# Designing an antibody against a DUF5625 protein

The antibody covers a patch of loops and neighboring strands on a DUF5625 domain-containing protein from Thermaceae. All structures here are models, and every effect on binding comes from computation rather than experiment.

Target: MRTLLILAVLLGGLYLYAENFGLAIGAPPFIPVYYWKYTGTATKQLRVSGIADSVKIMLSGGLSEGSVTIELRQGGQLVSTPKTYTGTFKDQLQYRVSPGLYDIVFRIERAKGSVRYDWVSTKFDPY

Starting antibody Fv: VH: EVQLQQSGTVLARPGASVKMSCKASGYTFTDYNMHWVKQRPGQGLEWIGTIVPENGYASYNQKFKGKAKLTAVTSASTAYMEVSSLTNEDSAVYYCTRYSYSRHSYTSYWGQGTSVTVSS VL: DVLMTQTPLSLPVSLGDQASISCRSSQSLLSDDGNNYLEWYLQKPGQSPKLLIYKASNRASGVPDRFSGSGSGTDFTLKISRVEAEDLGVYYCFQYYDYLTFGGGTKLEIK

Folding the sequences together gives this model.
Amino acid sequence: MRTLLILAVLLGGLYLYAENFGLAIGAPPFIPVYYWKYTGTATKQLRVSGIADSVKIMLSGGLSEGSVTIELRQGGQLVSTPKTYTGTFKDQLQYRVSPGLYDIVFRIERAKGSVRYDWVSTKFDPY
Amino acid sequence: EVQLQQSGTVLARPGASVKMSCKASGYTFTDYNMHWVKQRPGQGLEWIGTIVPENGYASYNQKFKGKAKLTAVTSASTAYMEVSSLTNEDSAVYYCTRYSYSRHSYTSYWGQGTSVTVSS
Amino acid sequence: DVLMTQTPLSLPVSLGDQASISCRSSQSLLSDDGNNYLEWYLQKPGQSPKLLIYKASNRASGVPDRFSGSGSGTDFTLKISRVEAEDLGVYYCFQYYDYLTFGGGTKLEIK
């Protein structure tokens, strides 16, 4: 009886948190990210070697509401045109870059749904 | 055939600036990064920086930030490097080079070098 | 910064000798893709550098098979099985794992 009550209070608290602040659960690139009314920012670092000349970002998924915006930054400076996704999408972004350490920034605005993300540094492939 | 043709020898005084060029031909200029390398007389090679011709972004060796400036003019298929506040330590041969993969092999293409001499 | 240390600085040889040049990096050049991001260049007097070996052990196009590269991680070796007059010059190792860094060079010259 006490165990059931504690569980109900925890689940109720989690629901109220998710409804007021949003929730994002996932482990990209291995597991999709699931969003429930989530607003926030996630950053992944990617090293670009001297022989690589591009960053490729792949994403697919569906949002019943909200958006995700992809930015590429180096040292806090924007080095790509941000791109925003809503609804259902499957896309591959490819940016030409110089060597260095980059931040891939995922900006999430009141998203509900799921998105699968992947990224890699490689040489540019126009096909 | 890929070619990188660099501008001619420069004689300069301390404190001046020099802007040198690297004209690319035989490939699509915006498809590949351009690297710049310094070689002082009797010394080894030093990477200066890399420019992305498509968008004009550049990364620099920390040693050369503020000393070298990389630009590109895509309509002329030409990369430029400006070296400012010249001292005797800037007397060197400067190379442009394109490093890339091909479907058959790895290749690098080098310009012939631009010699810069700084003298009082 | 990745530091590249070449030894020896000068390597006097007789034509037909075997030559061996060592390169050590301050950090591993072995990428997650299983490749070592290490190259070897030869610069002959009055010329631009020319690629000999890429990814530590692969000969570039047109490079004679008397050149071989070996090593992994932090320790790399270039070997020339039988030195010819056209092989004389300065050899550089080069890393592109973290930015780009050249070794100090090894001058291959006649005794």
């Amino acid at each position: 009886m006490r165990t059931l009550l504690i569980l109900a209070v925890l689940l109720g608290g989690l629901y109220l948190y998710a409804e007021n602040f949003g929730l994002a659960i996932g482990a990209p690139p291995f597991i999709p990210v699931y969003y429930w009314k989530y607003t926030g920012t996630a950053t992944k670092q990617l090293r670009v070697s001297g022989i690589a000349d591009s960053v490729k970002i792949m994403l697919s998924g569906g949002l019943s509401e909200g958006s995700v915006t992809i930015e590429l930054r180096q040292g806090g400076q924007l080095v790509s045109t941000p791109k925003t996704y809503t609804g259902t999408f499957k896309d591959q972004l490819q940016y030409r870059v110089s060597p260095g350490l980059y931040d891939i920034v995922f900006r999430i605005e009141r998203a509900k749904g799921s998105v699968r993300y992947d990224w890699v540094s490689t040489k540019f492939d126009p096909y | 055939e890929v070619q990188l043709q660099q501008s001619g020898t420069v004689l300069a005084r301390p404190g001046a600036s020099v802007k040198m060029s690297c004209k690319a031909s035989g490939y699509t200029f915006t498809d590949y990064n351009m690297h710049w390398v310094k070689q002082r007389p009797g010394q080894g090679l030093e990477w200066i920086g890399t420019i992305v011709p498509e968008n004009g972004y550049a990364s620099y060796n920390q040693k050369f930030k503020g000393k070298a400036k990389l630009t590109a003019v895509t309509s002329a298929s030409t990369a430029y490097m400006e070296v400012s506040s010249l001292t005797n330590e800037d007397s060197a041969v400067y190379y442009c080079t394109r490093y890339s993969y091909s479907r058959h092999s790895y290749t690098s293409y080098w310009g012939q070098g631009t010699s810069v001499t700084v003298s009082s | 910064d990745v530091l590249m240390t070449q030894t020896p600085l000068s390597l006097p040889v007789s034509l037909g000798d075997q030559a061996s040049i060592s390169c050590r990096s301050s950090q591993s050049l072995l990428s997650d893709d299983g490749n070592n991001y290490l190259e070897w260049y030869l610069q002959k007097p009055g010329q631009s550098p020319k690629l000999l070996i890429y990814k530590a052990s692969n000969r570039a196009s047109g490079v004679p098979d008397r050149f071989s590269g070996s090593g992994s991680g932090t320790d790399f070796t270039l070997k020339i099985s039988r030195v010819e007059a056209e092989d004389l010059g300065v050899y550089y190792c080069f890393q592109y794992y973290d930015y780009l860094t050249f070794g100090g060079g090894t001058k291959l010259e006649i005794k």

Numbering is sequential along each chain, and binder residues are marked VH or VL. Each design is built on and compared with the baseline, the best design so far.

## Design 1

Problem: What does VL D98N do in CDR-L3?

Solution: Predicted affinity decreases sharply. The aspartate forms a salt bridge with target R47, whereas neutral asparagine yields no reliable model of the complex. The charge pairing probably matters.

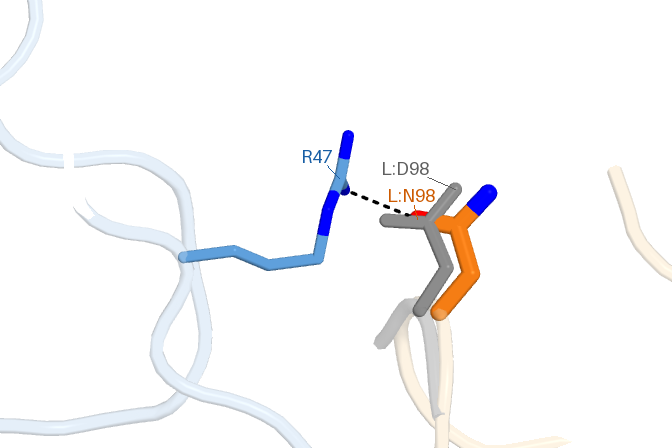
VL D98N beside target R47, with the old side chain gray, the new one orange and the target blue. Only one of the repeated predictions is pictured each time, with dashes for its possible hydrogen bonds; the text goes by what most predictions agree on, which may be fewer bonds.

## Design 2

Problem: How does VL Y96S, also in CDR-L3, fare?

Solution: It is predicted to be harmless, and the baseline stays. Serine loses the ring's packing against target G50 and I51 but keeps the backbone hydrogen bond to G50. VL Y37 shifts from target S49 to I51, perhaps compensating.

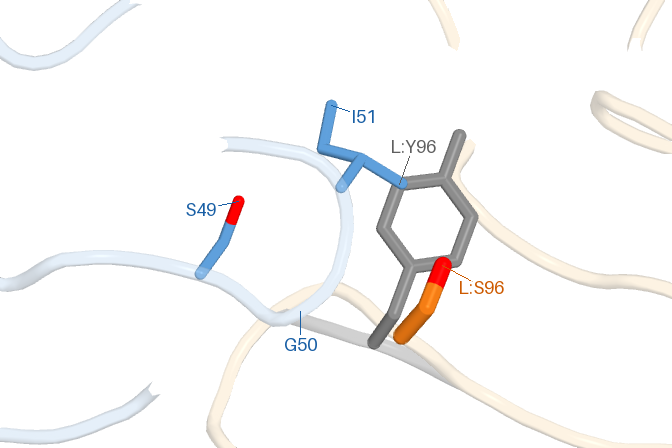
VL Y96S with target S49, G50 and I51.

## Design 3

Problem: What follows from VH Y99I in CDR-H3?

Solution: Predicted affinity increases, making this the baseline. Both side chains pack against target I51, but compact, branched isoleucine may fit that nonpolar neighbor better. VH R103 also gains a hydrogen bond to the backbone of target Y127.

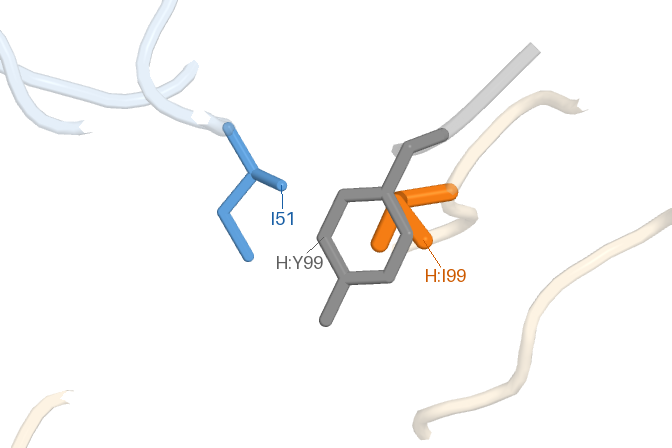
VH Y99I with target I51.

## Design 4

Problem: What happens with VH N55V + VL Y96W, in CDR-H2 and CDR-L3?

Solution: The pair is predicted to bind far worse, and its placement is uncertain. Valine cannot make asparagine's side-chain hydrogen bond to the target R96 backbone, and tryptophan might crowd target G50 and I51. Either could be responsible.

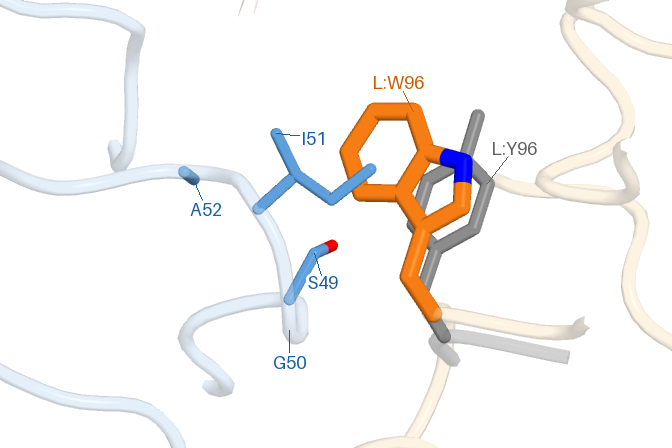
VL Y96W with target S49, G50, I51 and A52.

## Design 5

Problem: How does CDR-H2 respond to VH S59R?

Solution: The predicted effect is negative. Serine hydrogen-bonds to target S98 and the P99 backbone, while arginine only grazes them. VH Y57 also loses its packing on target V79, suggesting that the long side chain fits poorly.

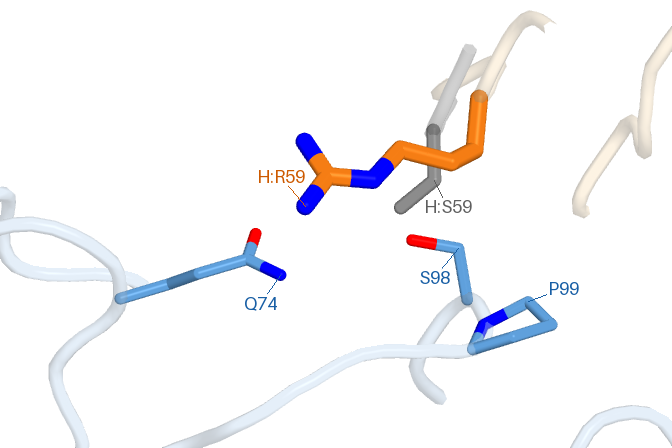
VH S59R with target Q74, S98 and P99.

## Design 6

Problem: What comes of VH D31N in CDR-H1 + VL Y96G?

Solution: Together they are predicted to weaken binding greatly. Asparagine adds a hydrogen bond to target R96 but loses packing on F124 and P126. Glycine keeps only the backbone bond to target G50, and the antibody shifts position. The two effects cannot be separated.

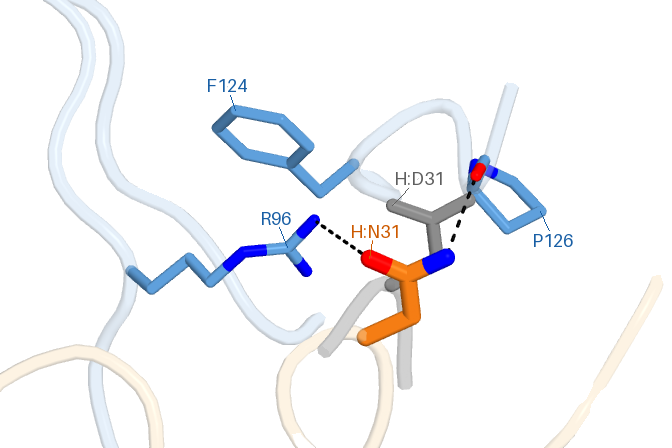
VH D31N with target R96, F124 and P126.

## Design 7

Problem: What about VH D31Y + VH Y57G, in CDR-H1 and CDR-H2?

Solution: This design is predicted to bind better and becomes the baseline. The new tyrosine keeps the backbone bond to target R96 and extends packing from F124 and P126 to Y127. Glycine gives up contacts with target Q74, V79 and S98, and VH R103 loses its bond to target Y127. The added aromatic packing may help, though neither replacement is tested alone.

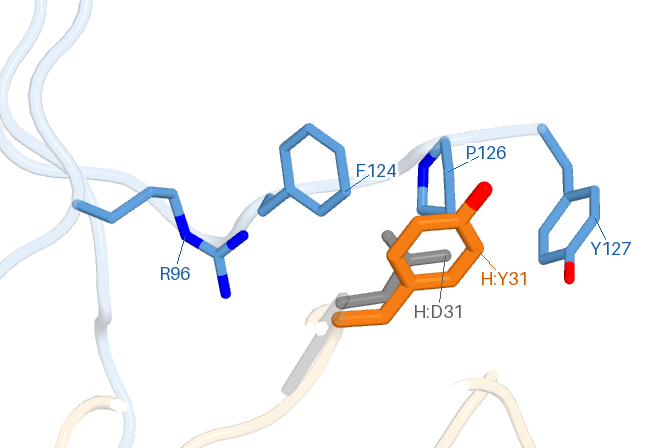
VH D31Y with target R96, F124, P126 and Y127.

## Design 8

Problem: What does VL Y97R do in CDR-L3?

Solution: Predicted affinity is essentially unchanged, so the baseline stays. Both side chains merely brush target R47 and S49, which may explain the tolerance.

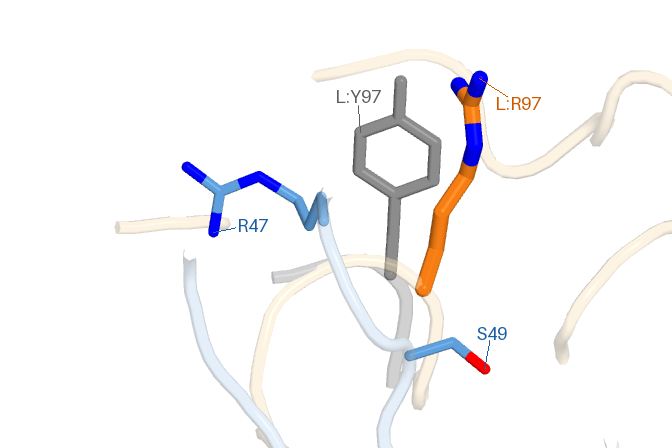
VL Y97R with target R47 and S49.

## Design 9

Problem: How does VH S59A + VH Y106H, in CDR-H2 and CDR-H3, compare?

Solution: The pair is predicted to strengthen binding and is carried forward. Alanine gives up serine's hydrogen bonds to target S98 and P99. Histidine grazes target I51, where tyrosine had no stable contact. These local changes do not explain the gain, but elsewhere VH Y31 and Y101 gain hydrogen bonds to target K123, and VH Y32 packs against it.

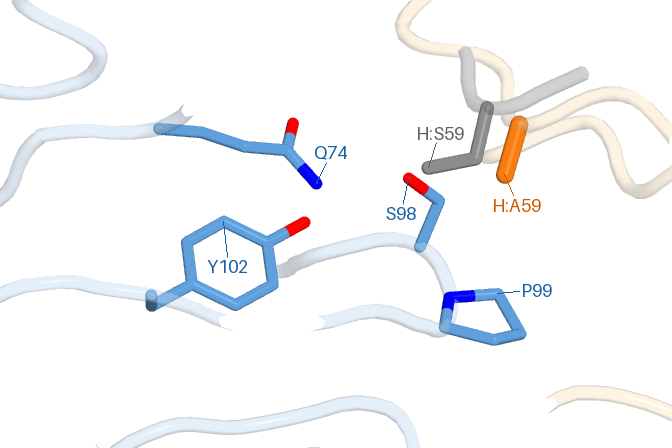
VH S59A with target Q74, S98, P99 and Y102.

## Design 10

Problem: What results from VH Y31N + VH S100D, in CDR-H1 and CDR-H3?

Solution: Predicted affinity decreases. Asparagine still packs on target F124 and P126 but loses the backbone bond to K123. Aspartate makes no lasting contact where serine brushed target I51 and K123. VH Y101 also releases K123, so a looser hold on that lysine may be the cost.

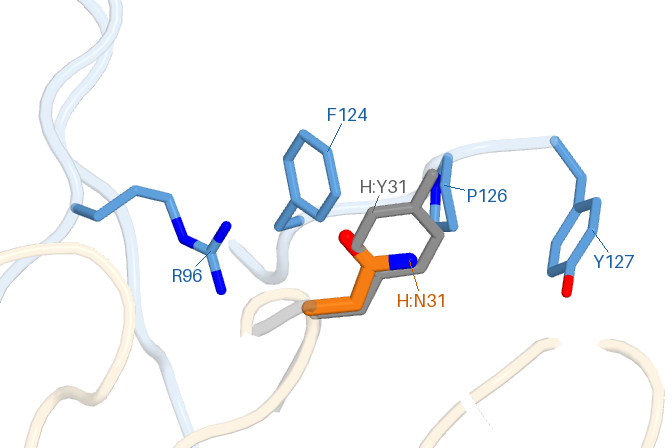
VH Y31N with target R96, F124, P126 and Y127.

## Design 11

Problem: What is the effect of VH Y101Q in CDR-H3?

Solution: It is predicted to be very harmful. Tyrosine packs on target I51, A52 and K123 and hydrogen-bonds to the K123 backbone, while glutamine scarcely reaches the target. The broad ring apparently bridges these loops.

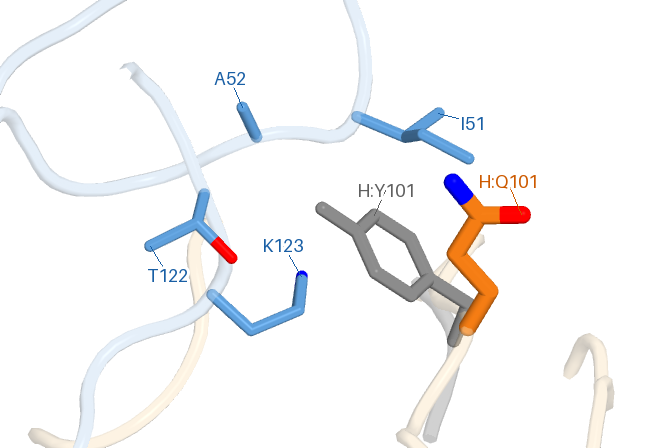
VH Y101Q with target I51, A52, T122 and K123.

## Design 12

Problem: How does CDR-L3 take VL Y96T + VL Y99H?

Solution: The design is predicted to bind worse. Threonine preserves the contacts with target G50 and I51, while histidine keeps target P99 but loses G100. VH I99 and VL F94 both leave target I51, and new contacts elsewhere seem not to compensate.

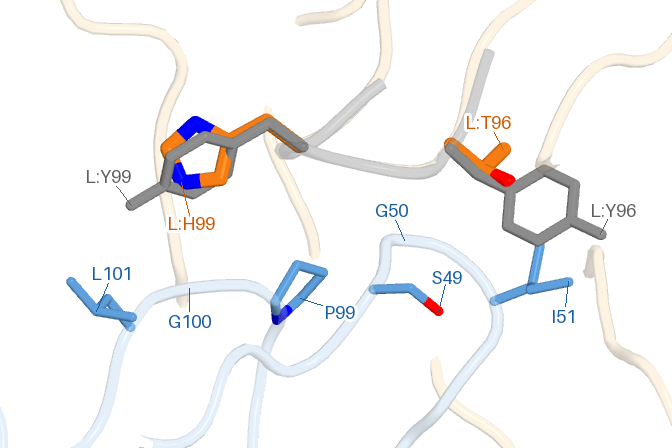
VL Y96T + VL Y99H with target S49, G50, I51, P99, G100 and L101.

## Design 13

Problem: What follows from VH Y31D + VH I99L, in CDR-H1 and CDR-H3?

Solution: The predicted effect is negative. Aspartate retains packing on target F124 but loses P126 and the backbone bonds to R96 and K123. Leucine still packs on target I51. The contacts point toward VH position 31, without clearing the leucine.

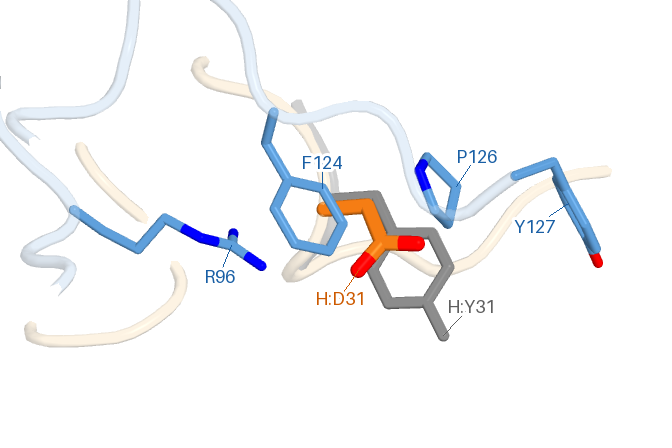
VH Y31D with target R96, F124, P126 and Y127.

## Design 14

Problem: What happens with VH Y32Q in CDR-H1 + VL F94Y in CDR-L3?

Solution: These replacements are predicted to weaken binding. Glutamine trades packing on target K123 for a hydrogen bond, while VH Y31 and Y101 lose theirs to it. The new VL tyrosine lacks phenylalanine's contact with target I51. Added polarity may suit either site poorly.

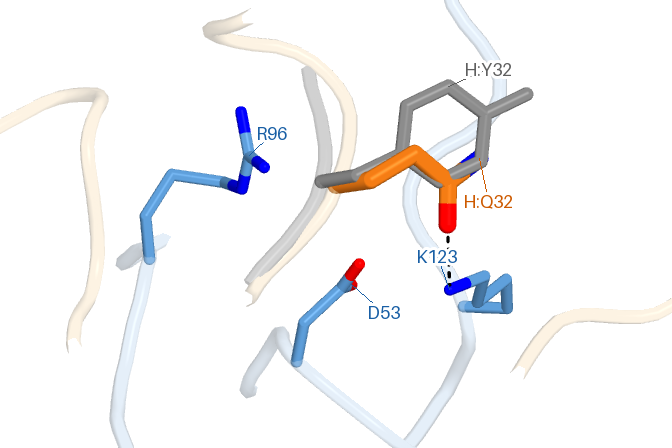
VH Y32Q with target D53, R96 and K123.

## Design 15

Problem: How does VH Y31F + VH Y101E, in CDR-H1 and CDR-H3, fare?

Solution: Predicted affinity decreases steeply. Phenylalanine keeps packing on target F124 and P126 but loses the backbone bonds to R96 and K123. Glutamate contacts target K123 yet abandons I51 and A52. As in Design 11, losing the VH Y101 ring is a plausible cause, although Y31F may contribute.

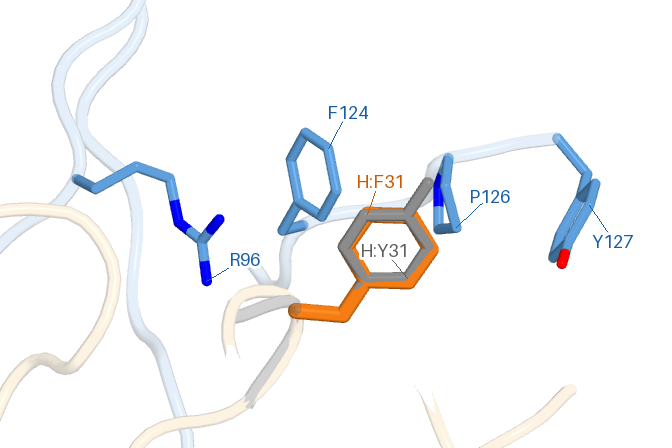
VH Y31F with target R96, F124, P126 and Y127.

## Design 16

Problem: What comes of VH S100D + VL Y96N, in CDR-H3 and CDR-L3?

Solution: The predicted effect is strongly negative. Aspartate again lacks stable contact, and asparagine holds target G50 but loses I51. VH I99 also leaves I51, and VH Y31 and Y101 lose their bonds to target K123. Polar groups may disturb this packing, but neither replacement is isolated.

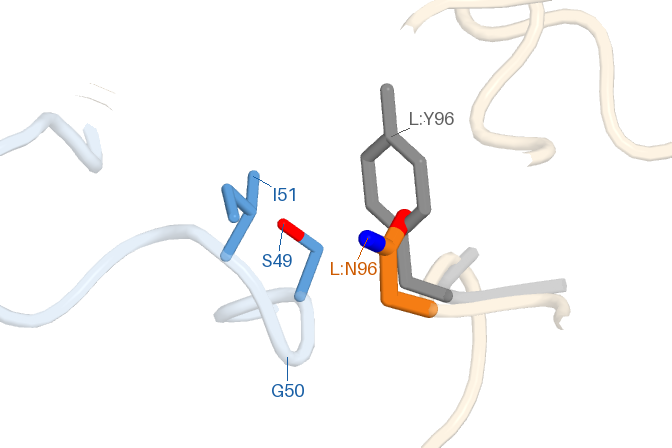
VL Y96N with target S49, G50 and I51.

## The resulting antibody

Design 9 is the overall best, carrying VH D31Y + Y57G + S59A + Y99I + Y106H with VL unchanged. It is predicted to bind far better than the start, with a confidently modelled interface.

Final sequence: VH: EVQLQQSGTVLARPGASVKMSCKASGYTFTYYNMHWVKQRPGQGLEWIGTIVPENGGAAYNQKFKGKAKLTAVTSASTAYMEVSSLTNEDSAVYYCTRISYSRHSHTSYWGQGTSVTVSS VL: DVLMTQTPLSLPVSLGDQASISCRSSQSLLSDDGNNYLEWYLQKPGQSPKLLIYKASNRASGVPDRFSGSGSGTDFTLKISRVEAEDLGVYYCFQYYDYLTFGGGTKLEIK

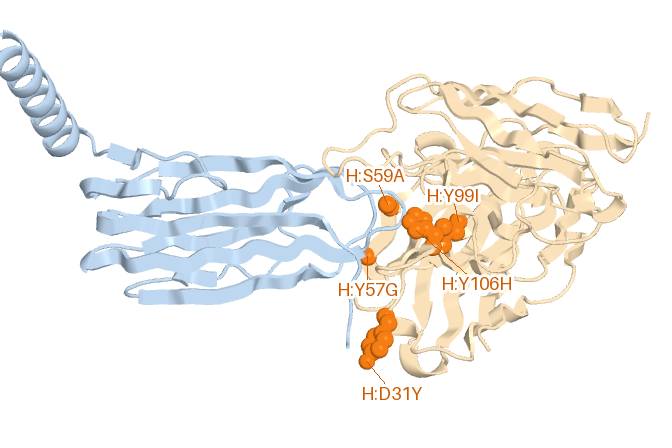
The whole final complex, with the target pale blue, the binder pale orange and side chains that differ from the start as orange spheres.

## What this target wants

The predictions favor nonpolar packing around target I51, with isoleucine at VH 99, a tyrosine at VH 101 that also reaches target K123, and an acidic VL 98 facing target R47. Single replacements support these choices.

Paired replacements suggest, less firmly, keeping tyrosines at VH 31 and 32 against target K123 to P126, phenylalanine at VL 94 beside target I51, and tyrosine at VL 99 over target P99 and G100. VH T30, N33 and N55 supply modelled hydrogen bonds to target R96 and V97. VH 59 appears to suit a small side chain.

VL 97 tolerates arginine. VL 96 bonds through its backbone and tolerates serine in the starting design, though every pair that changes it is predicted to bind worse. The predictions argue against neutralizing VL D98, placing arginine at VH 59 or trading the VH Y101 ring for a flexible polar side chain, and more tentatively against aspartate at VH 100.